# Designing a two-helix binder against a MarR-type domain from Prolixibacter

The target is an HTH marR-type domain-containing protein from Prolixibacter, a member of a family of bacterial transcription regulators. The sequence used here may be one domain of a longer protein.

Target sequence: MRIPKSLDDNLIFQLGAIARKVHQHVENVFRKENLDLTPEQFSLLTILWYNEGISIKELADRSQRDKTTISRVVNNMIKRDLIRRLDNMDDKRAKRIFLTDHGRNLQDQLVMLSGEIYVQALGNLSDEELDRTLEVLQKIENNLSDNSES

The starting point is a 63-residue minibinder.

Starting design: MISFREFAEELSEQAKEQAKRRVREAGGTEEEERRAVAQALALVGLADLFLAEWQERERRRRQ

Here is the predicted structure of the unmutated complex.
Amino acid sequence: MRIPKSLDDNLIFQLGAIARKVHQHVENVFRKENLDLTPEQFSLLTILWYNEGISIKELADRSQRDKTTISRVVNNMIKRDLIRRLDNMDDKRAKRIFLTDHGRNLQDQLVMLSGEIYVQALGNLSDEELDRTLEVLQKIENNLSDNSES
Amino acid sequence: MISFREFAEELSEQAKEQAKRRVREAGGTEEEERRAVAQALALVGLADLFLAEWQERERRRRQ
Repeated sequence: MRIPKSLDDNLIFQLGAIARKVHQHVENVFRKENLDLTPEQFSLLTILWYNEGISIKELADRSQRDKTTISRVVNNMIKRDLIRRLDNMDDKRAKRIFLTDHGRNLQDQLVMLSGEIYVQALGNLSDEELDRTLEVLQKIENNLSDNSES
Repeated sequence: MISFREFAEELSEQAKEQAKRRVREAGGTEEEERRAVAQALALVGLADLFLAEWQERERRRRQ
């Protein structure tokens, strides 16, 4: 196995650098589009766009955050008219979260922007380059998940 | 309990199916369907990146 000679030749560093660059690029796009969304709000909105009507507990479980943290972020999203909360008369802890029209309309904009970012980052890669890259990444992931076969 | 990867895969399938359904209901073509699916999967990938950063930030605040 070849050992790296520099950061440019260090694949693990390069994977992290690319992830940070993608993250920064998304934040810049949000700012340019005047999308006043925190990363927390974007993450919870994405869960809700495909899982309307789930409870605070379910949101906490899926985001792997405690319920108090989720409640605070949810309250701020309600103030910004992104979501609304409906009471469950059978269980107060099971208040259900729904999108407003504004929160639902943001889905279309963000889906489109996400596609544009994908094309900006990957659009000039050939199918062969993409396939080979994905194969290598999957191999690395498998190495980190299971080393019992050596 | 659902692992982080299992959750992302579940969300991706939900997003893909919703994108397909919306295009089909609007009478769209197979090409329009493919584009909508690709956009939905790009969205999920970006949202997962931000969720991971949020978890790391909260871990550091506890330390």

Everything below, structures and outcomes alike, is computed rather than measured, so treat each effect as likely but unverified.

## How the starting design sits

Two binder helices make nearly all the contacts. Helix 1 runs past the target's R62, Y50 and W49 towards Q107 and D108. Its F7 packs on I47 and R62, Q14 hydrogen-bonds to N51, and R22 forms a salt bridge with D108.

Helix 2 carries most of the greasy surface. L43 sits in the middle, against the target's F42, T46, W49, Y50, L110, V111 and S114. L46 packs on V26, S114 and I117, while F50 reaches H23, V26, F30, P39 and F42. Towards the end of the helix the surroundings become charged: R57 pairs with the target's E40, E58 with R65, and R62 with D66.

## The charged end around R62 and R65, and the V111 edge

The first design carries E58Y, near the end of helix 2. The binder's E58 packs on the target's R65 and forms a salt bridge with it. If E58Y goes ahead, the best design so far is expected to be matched as a binder of the target, so the start stays in place. In the model, Y58 still packs on R65 and gains a hydrogen bond to D66. One polar contact probably makes up for the other.

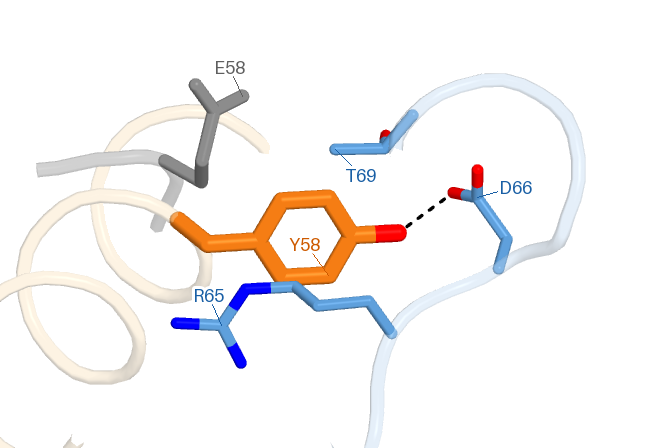
E58Y, with the old side chain in gray, the new one in orange and the target's R65, D66 and T69 in blue. These views use one predicted model apiece and draw its polar contacts as dashes; some don't hold up in repeat predictions, and the text doesn't count them.

The next design changes F7 on helix 1, with the mutation F7Y. The phenylalanine packs on the target's I47 and R62. Predicted affinity class for F7Y: improved. The mutation is carried forward. Y7 now packs on D61 and R62, and the neighboring E10 of the binder picks up a salt bridge with R62. A likely reason is that tyrosine's hydroxyl suits this polar, charged spot better than a purely greasy ring does.

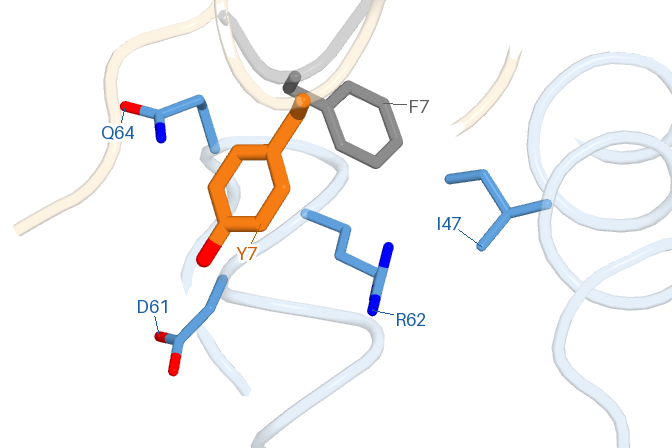
F7Y beside the target's I47, D61, R62 and Q64.

Q39 lies at the start of the helix 2 interface, where it packs on the target's V111 and G115. The mutation tried here is Q39Y. By prediction, Q39Y is binding-neutral, and the best design so far keeps its glutamine. Y39 holds both contacts and adds M112. The extra contact seems to be worth little, perhaps because it lies at the edge of the interface.

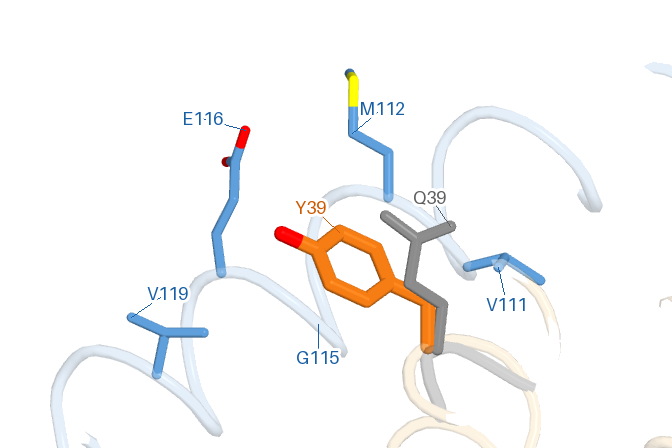
Q39Y near the target's V111, M112, G115, E116 and V119.

Two mutations come together in Q55I/E58D. Q55 hydrogen-bonds through its side chain to the backbone of the target's S63 and packs on R65, and in this background E58 also packs on R65. Looked at Q55I/E58D today. Predicted call: enhances binding. Both mutations are carried forward with F7Y. I55 keeps its packing on R65 but gives up the hydrogen bond to S63, while D58 packs on R65 and forms a salt bridge with it. The restored charge pairing may help, but the two changes can't be credited separately.

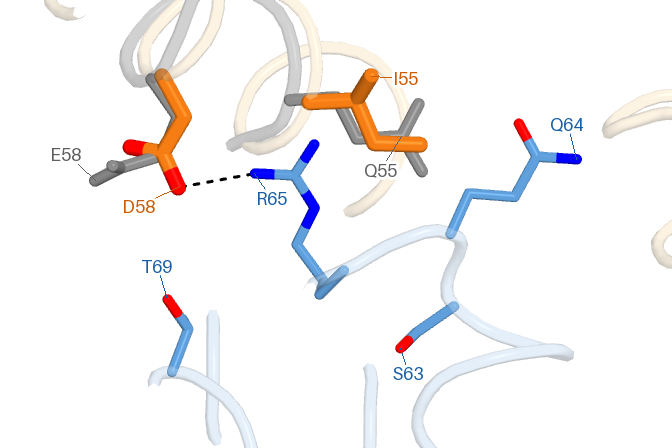
Q55I and E58D around the target's S63, Q64, R65 and T69.

## Position 7 again, with partners on helix 2

Y7F/L46F puts phenylalanine back at position 7 and enlarges a helix 2 leucine. Y7 packs on the target's D61 and R62; L46 packs on V26, S114 and I117. If Y7F/L46F goes ahead, the best design so far is predicted to remain the better binder of the target, so neither mutation is kept. F7 returns to I47 and R62. F46 gathers more contacts, adding V22 and F42, but the binder's L43 loses its packing on T46. The larger ring may disturb its neighbors, though the change at position 7 could account for the loss just as well.

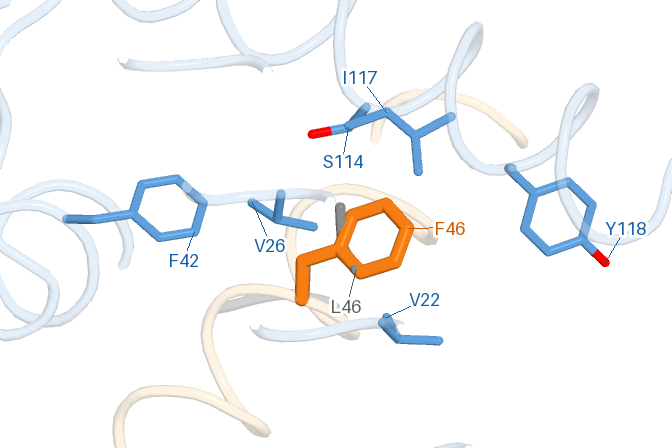
L46F among the target's V22, V26, F42, S114, I117 and Y118.

Y7F appears again in Y7F/D58E, which undoes two of the mutations carried so far. Y7 still packs on D61 and R62, and D58 packs on R65 and pairs with it. Predicted affinity class for Y7F/D58E: compromised, and by a wide margin. The best design so far stands. F7 packs on I47 and R62, while E58 leaves R65 and forms a salt bridge with the target's R72 instead. Charge pairing survives in a new place, so a lost salt bridge alone doesn't explain the size of the predicted drop, and the two mutations are not separated.

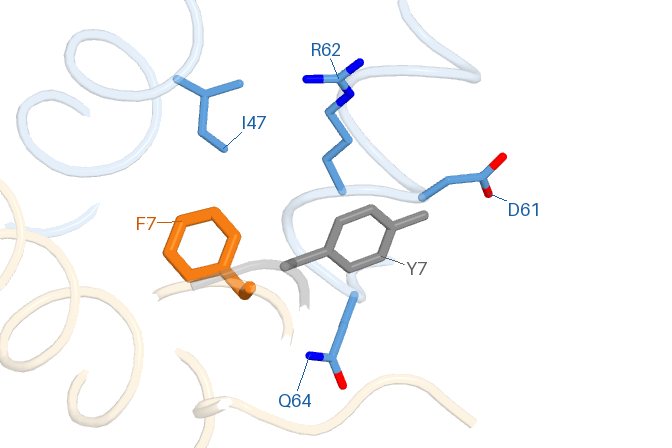
Y7F next to the target's I47, D61, R62 and Q64.

## The helix 2 face over V22 and H23

I2L/L49P touches both ends of the binding surface. I2, in the loop before helix 1, makes a backbone hydrogen bond to the target's Q64, and L49 on helix 2 packs on V22. I2L/L49P is a large predicted loss for binding and goes no further. L2 has only a slight contact with Q64. P49 leaves V22, packing on S63 and making a backbone hydrogen bond to R65. Elsewhere the binder loses Q18's bond to the backbone of W49, L51's to S43, and R57's salt bridge with E40. Proline fits poorly inside a helix, which is a plausible cause of such widespread losses, although I2L is present too.

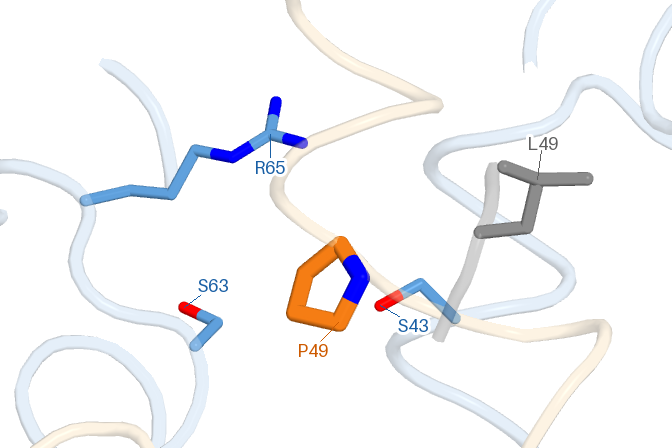
L49P, with the old binder laid onto the new pose, near the target's S43, S63 and R65.

F4L/L49F returns to position 49 with a different side chain. F4 on helix 1 has only a marginal contact with the target's Q64, and L49 packs on V22. Looked at F4L/L49F today. Predicted call: enhances binding. Both mutations join the best design so far. L4 packs on Q64, and F49 covers A19, V22 and H23. The binder's W54 also reaches I70, and A47 gains a backbone hydrogen bond to S43, while Q18 loses its bond to the backbone of W49. The broader greasy contact at position 49 is a reasonable explanation, but F4L may share in the gain.

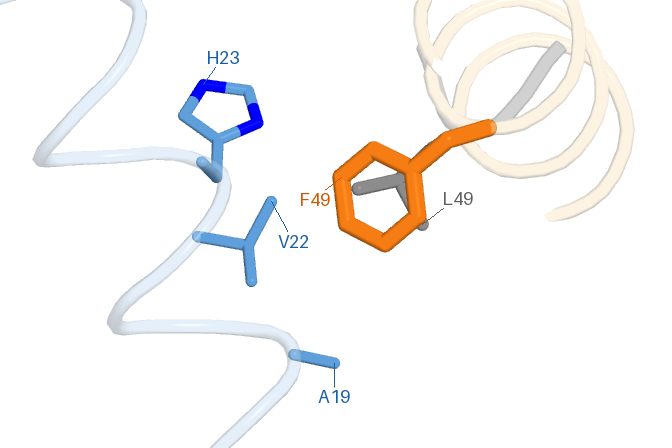
L49F over the target's A19, V22 and H23.

## The middle of helix 2: S43, T46 and Y50

Q39Y comes back with a partner in Q39Y/A47E. Q39 packs on V111. A47 packs on the target's F42 and T46 and makes a backbone hydrogen bond to S43. If Q39Y/A47E goes ahead, the best design so far is expected to be the better binder of the target, so it is left unchanged. Y39 packs on V111, M112 and G115. E47 hydrogen-bonds to S43 and packs on S43 and T46, but no longer on F42. Since Q39Y alone looked neutral in an earlier background, suspicion falls on A47E, which puts a charge where a small nonpolar residue sat.

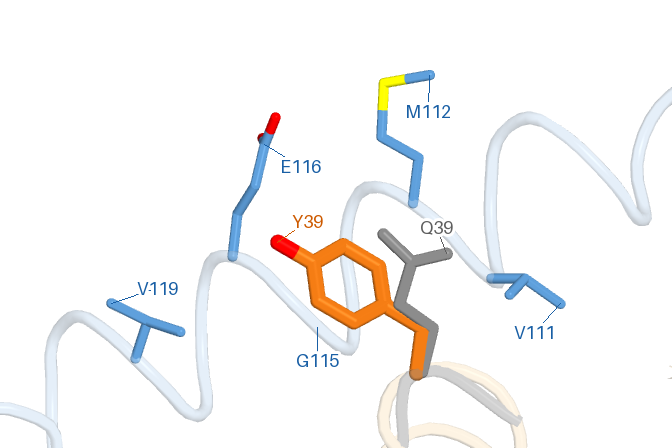
Q39Y with the target's V111, M112, G115, E116 and V119.

L4Q/L43Q makes two leucines polar. L4 packs on Q64, while L43 packs on the target's F42, T46, W49, Y50, L110 and S114. Predicted affinity class for L4Q/L43Q: compromised. Both leucines stay. Q4 still packs on Q64. Q43 gains a hydrogen bond to Y50 and touches V111, but loses W49, L110 and S114. A polar side chain probably suits this mostly greasy pocket less well, though the pair leaves the shares unresolved.

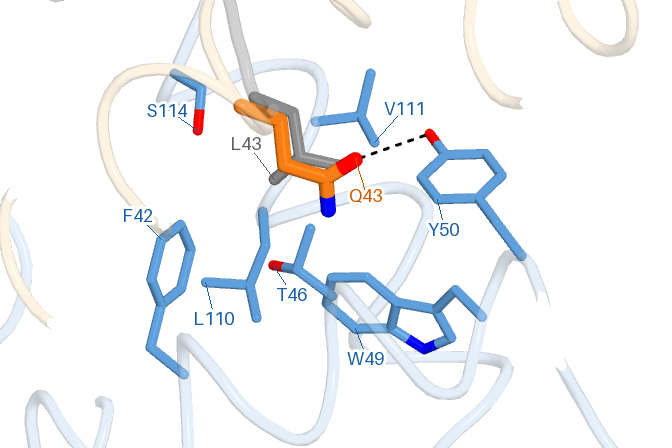
L43Q among the target's F42, T46, W49, Y50, L110, V111 and S114.

L43F/D58E keeps position 43 greasy but makes it larger. L43 has the same six partners as before, and D58 packs on and pairs with R65. L43F/D58E is predicted to be a large loss for binding, and the best design so far is retained. F43 packs on F42, T46, Y50, L110 and V111, giving up W49 and S114. E58 still packs on R65 but without the salt bridge. Phenylalanine may be too bulky for the pocket, and the lost charge pairing may add to the harm.

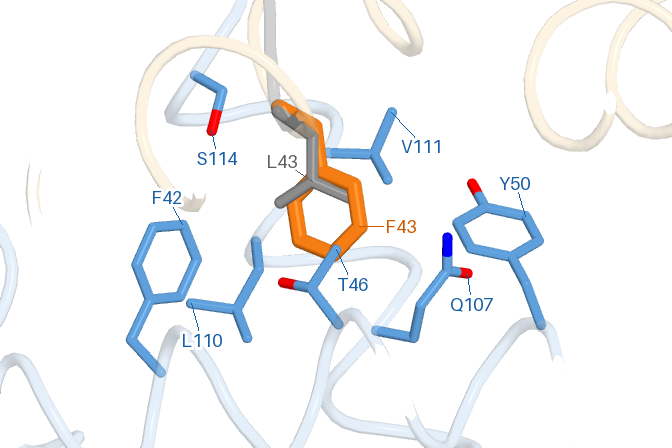
L43F with the target's F42, T46, Y50, Q107, L110, V111 and S114.

## E40 and the central pocket

R57K is a conservative swap near the end of helix 2, where R57 forms a salt bridge with the target's E40. Looked at R57K today. Predicted call: does nothing to binding. The arginine stays by default. K57 keeps the positive charge yet holds no lasting contact with the target, which suggests that this salt bridge adds little to the predicted affinity.

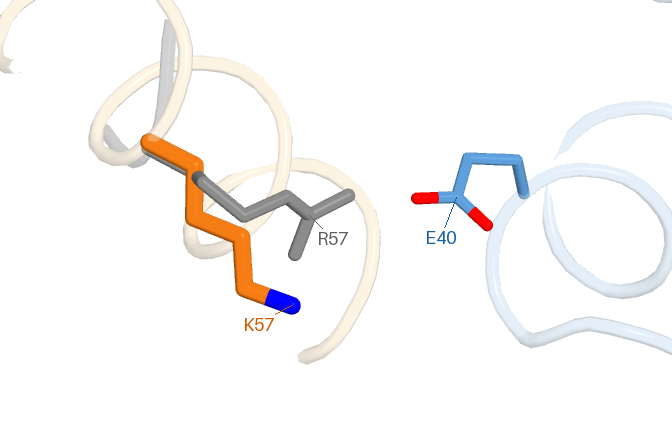
R57K facing the target's E40.

Q18I/L43H changes both helices. Q18 on helix 1 packs on Y50 and hydrogen-bonds to Q107; L43 fills the central pocket. If Q18I/L43H goes ahead, the best design so far is predicted to be the better binder of the target, so both positions stay as they are. I18 keeps Y50 but cannot replace the bond to Q107. H43 retains most of the greasy contacts and hydrogen-bonds to T46, Y50 and Q107. Those new bonds evidently don't rescue the prediction, perhaps because histidine is more polar than the pocket favors, but Q18I clouds the reading.

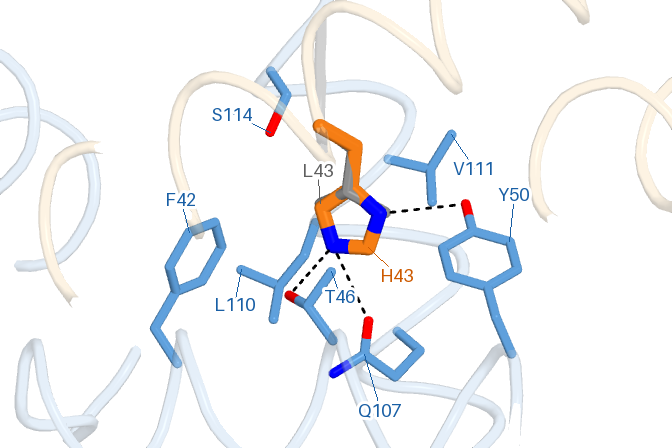
L43H near the target's F42, T46, Y50, Q107, L110, V111 and S114.

L43E tests the central position with no other change. The leucine it replaces packs on F42, T46, W49, Y50, L110 and S114. Predicted affinity class for L43E: compromised, severely. L43 stays. The model finds no placement of this variant that can be trusted, so there are no new contacts to interpret. A negative charge in a largely greasy pocket is the likely problem.

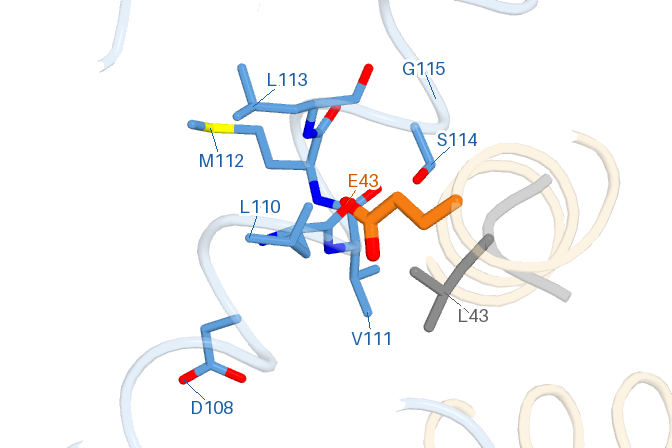
L43E, with the variant laid onto the earlier design's pose, near the target's D108 and L110 to G115.

## Along helix 2 from V26 to V111

L46K is another single mutation. L46 packs on the target's V26, F42, S114 and I117. L46K is a large predicted loss for binding, and the leucine is kept. Again the modelled position of the binder is too uncertain to read contacts from. Lysine's charge is a poor match for V26, F42 and I117, which probably explains the result.

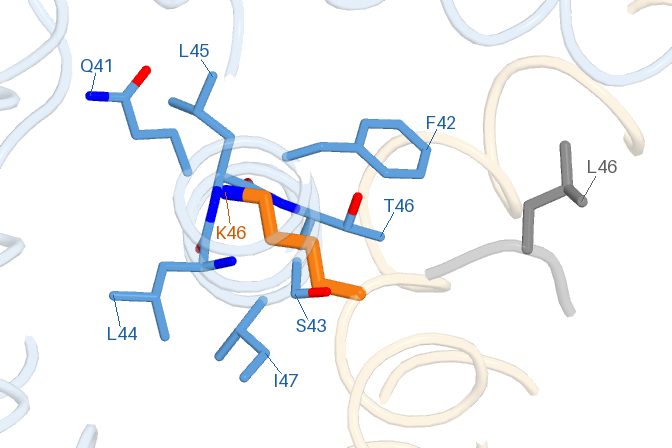
L46K, with the variant laid onto the earlier design's pose, near the target's Q41 to I47.

Q39I/A47L adds greasy bulk at two positions. Q39 packs on V111; A47 packs on F42 and T46, with its backbone bonded to S43. Looked at Q39I/A47L today. Predicted call: reduces binding, by a large margin. Neither mutation is adopted. I39 packs on V111 and G115, and L47 on S43, T46 and I47. On helix 1, Y7 loses D61, E10 loses its salt bridge with R62, and L11 loses I47. The larger side chain at 47 may push the helices out of place, but Q39I has not been tested apart from it.

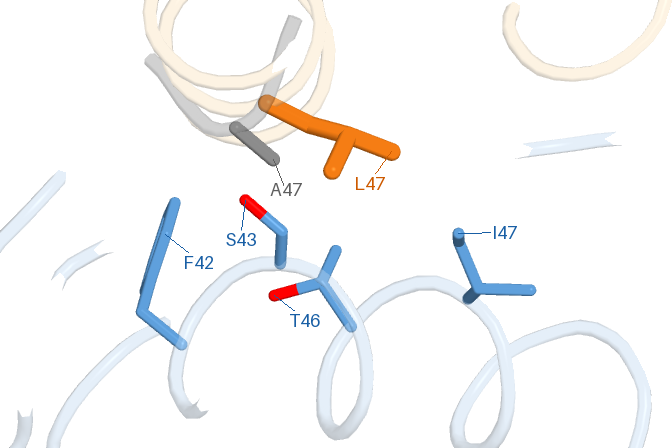
A47L with the target's F42, S43, T46 and I47.

Q39F places an aromatic ring at the edge of the interface, where Q39 packs on V111. If Q39F goes ahead, the best design so far is expected to be matched as a binder of the target, and it keeps Q39. F39 packs on M112 and G115 instead of V111. Trading one edge contact for two others appears to make little difference.

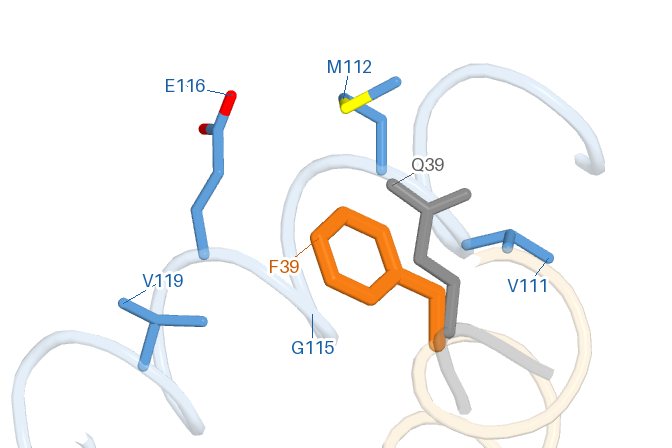
Q39F beside the target's V111, M112, G115, E116 and V119.

F50W swaps one aromatic residue for a larger one. F50 packs on the target's H23, V26, P39 and F42. Predicted affinity class for F50W: compromised. F50 therefore remains. W50 keeps all four contacts and adds E27 and F30, so the contacts don't explain the loss. Tryptophan's extra size may simply fit less well here.

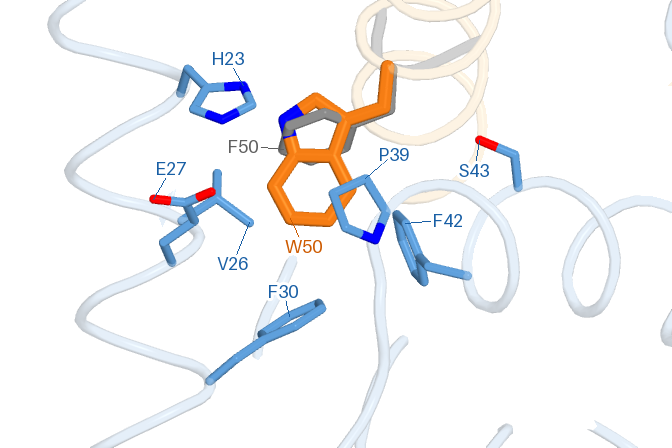
F50W among the target's H23, V26, E27, F30, P39, F42 and S43.

## The best design overall

The best design carries F4L, F7Y, L49F, Q55I and E58D, and is predicted to bind far better than the start, with a confidently modelled interface.

Final design: MISLREYAEELSEQAKEQAKRRVREAGGTEEEERRAVAQALALVGLADFFLAEWIERDRRRRQ

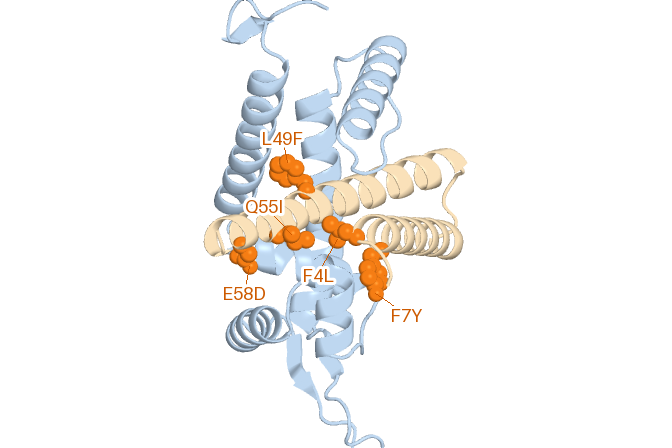
The whole final complex, with the target in pale blue, the binder in pale orange and the side chains that differ from the start as orange spheres.

## What this target wants from a binder

The predictions favor a greasy core on helix 2. Position 43 is the center of it, and leucine is the best choice seen there, against F42, T46, W49, Y50, L110 and S114. Glutamate alone is predicted to be very harmful; glutamine, histidine and phenylalanine also accompany losses, though each came with another mutation. Leucine is favored at 46 too: lysine alone does serious predicted harm, and phenylalanine appears only in a losing pair.

Around that core, size matters. Phenylalanine is favored over tryptophan at 50. At 49, phenylalanine over A19, V22 and H23 is part of a predicted gain, while proline is part of a large loss. Alanine at 47 looks safest, since both glutamate and leucine appear in losing pairs.

At the R62 and R65 end, the predictions favor polar and acidic groups. Tyrosine at 7 is supported by a single mutation, and both designs that reverse it lose. Aspartate at 58, paired with R65, belongs to a winning pair, and returning to glutamate accompanies two large losses, never on its own.

Some positions look forgiving. Tyrosine and phenylalanine at 39 are each neutral alone, and lysine can replace arginine at 57 without predicted cost. Effort is better spent on protecting the core than on adding contacts at these edges: several designs gain contacts and are still predicted to bind worse.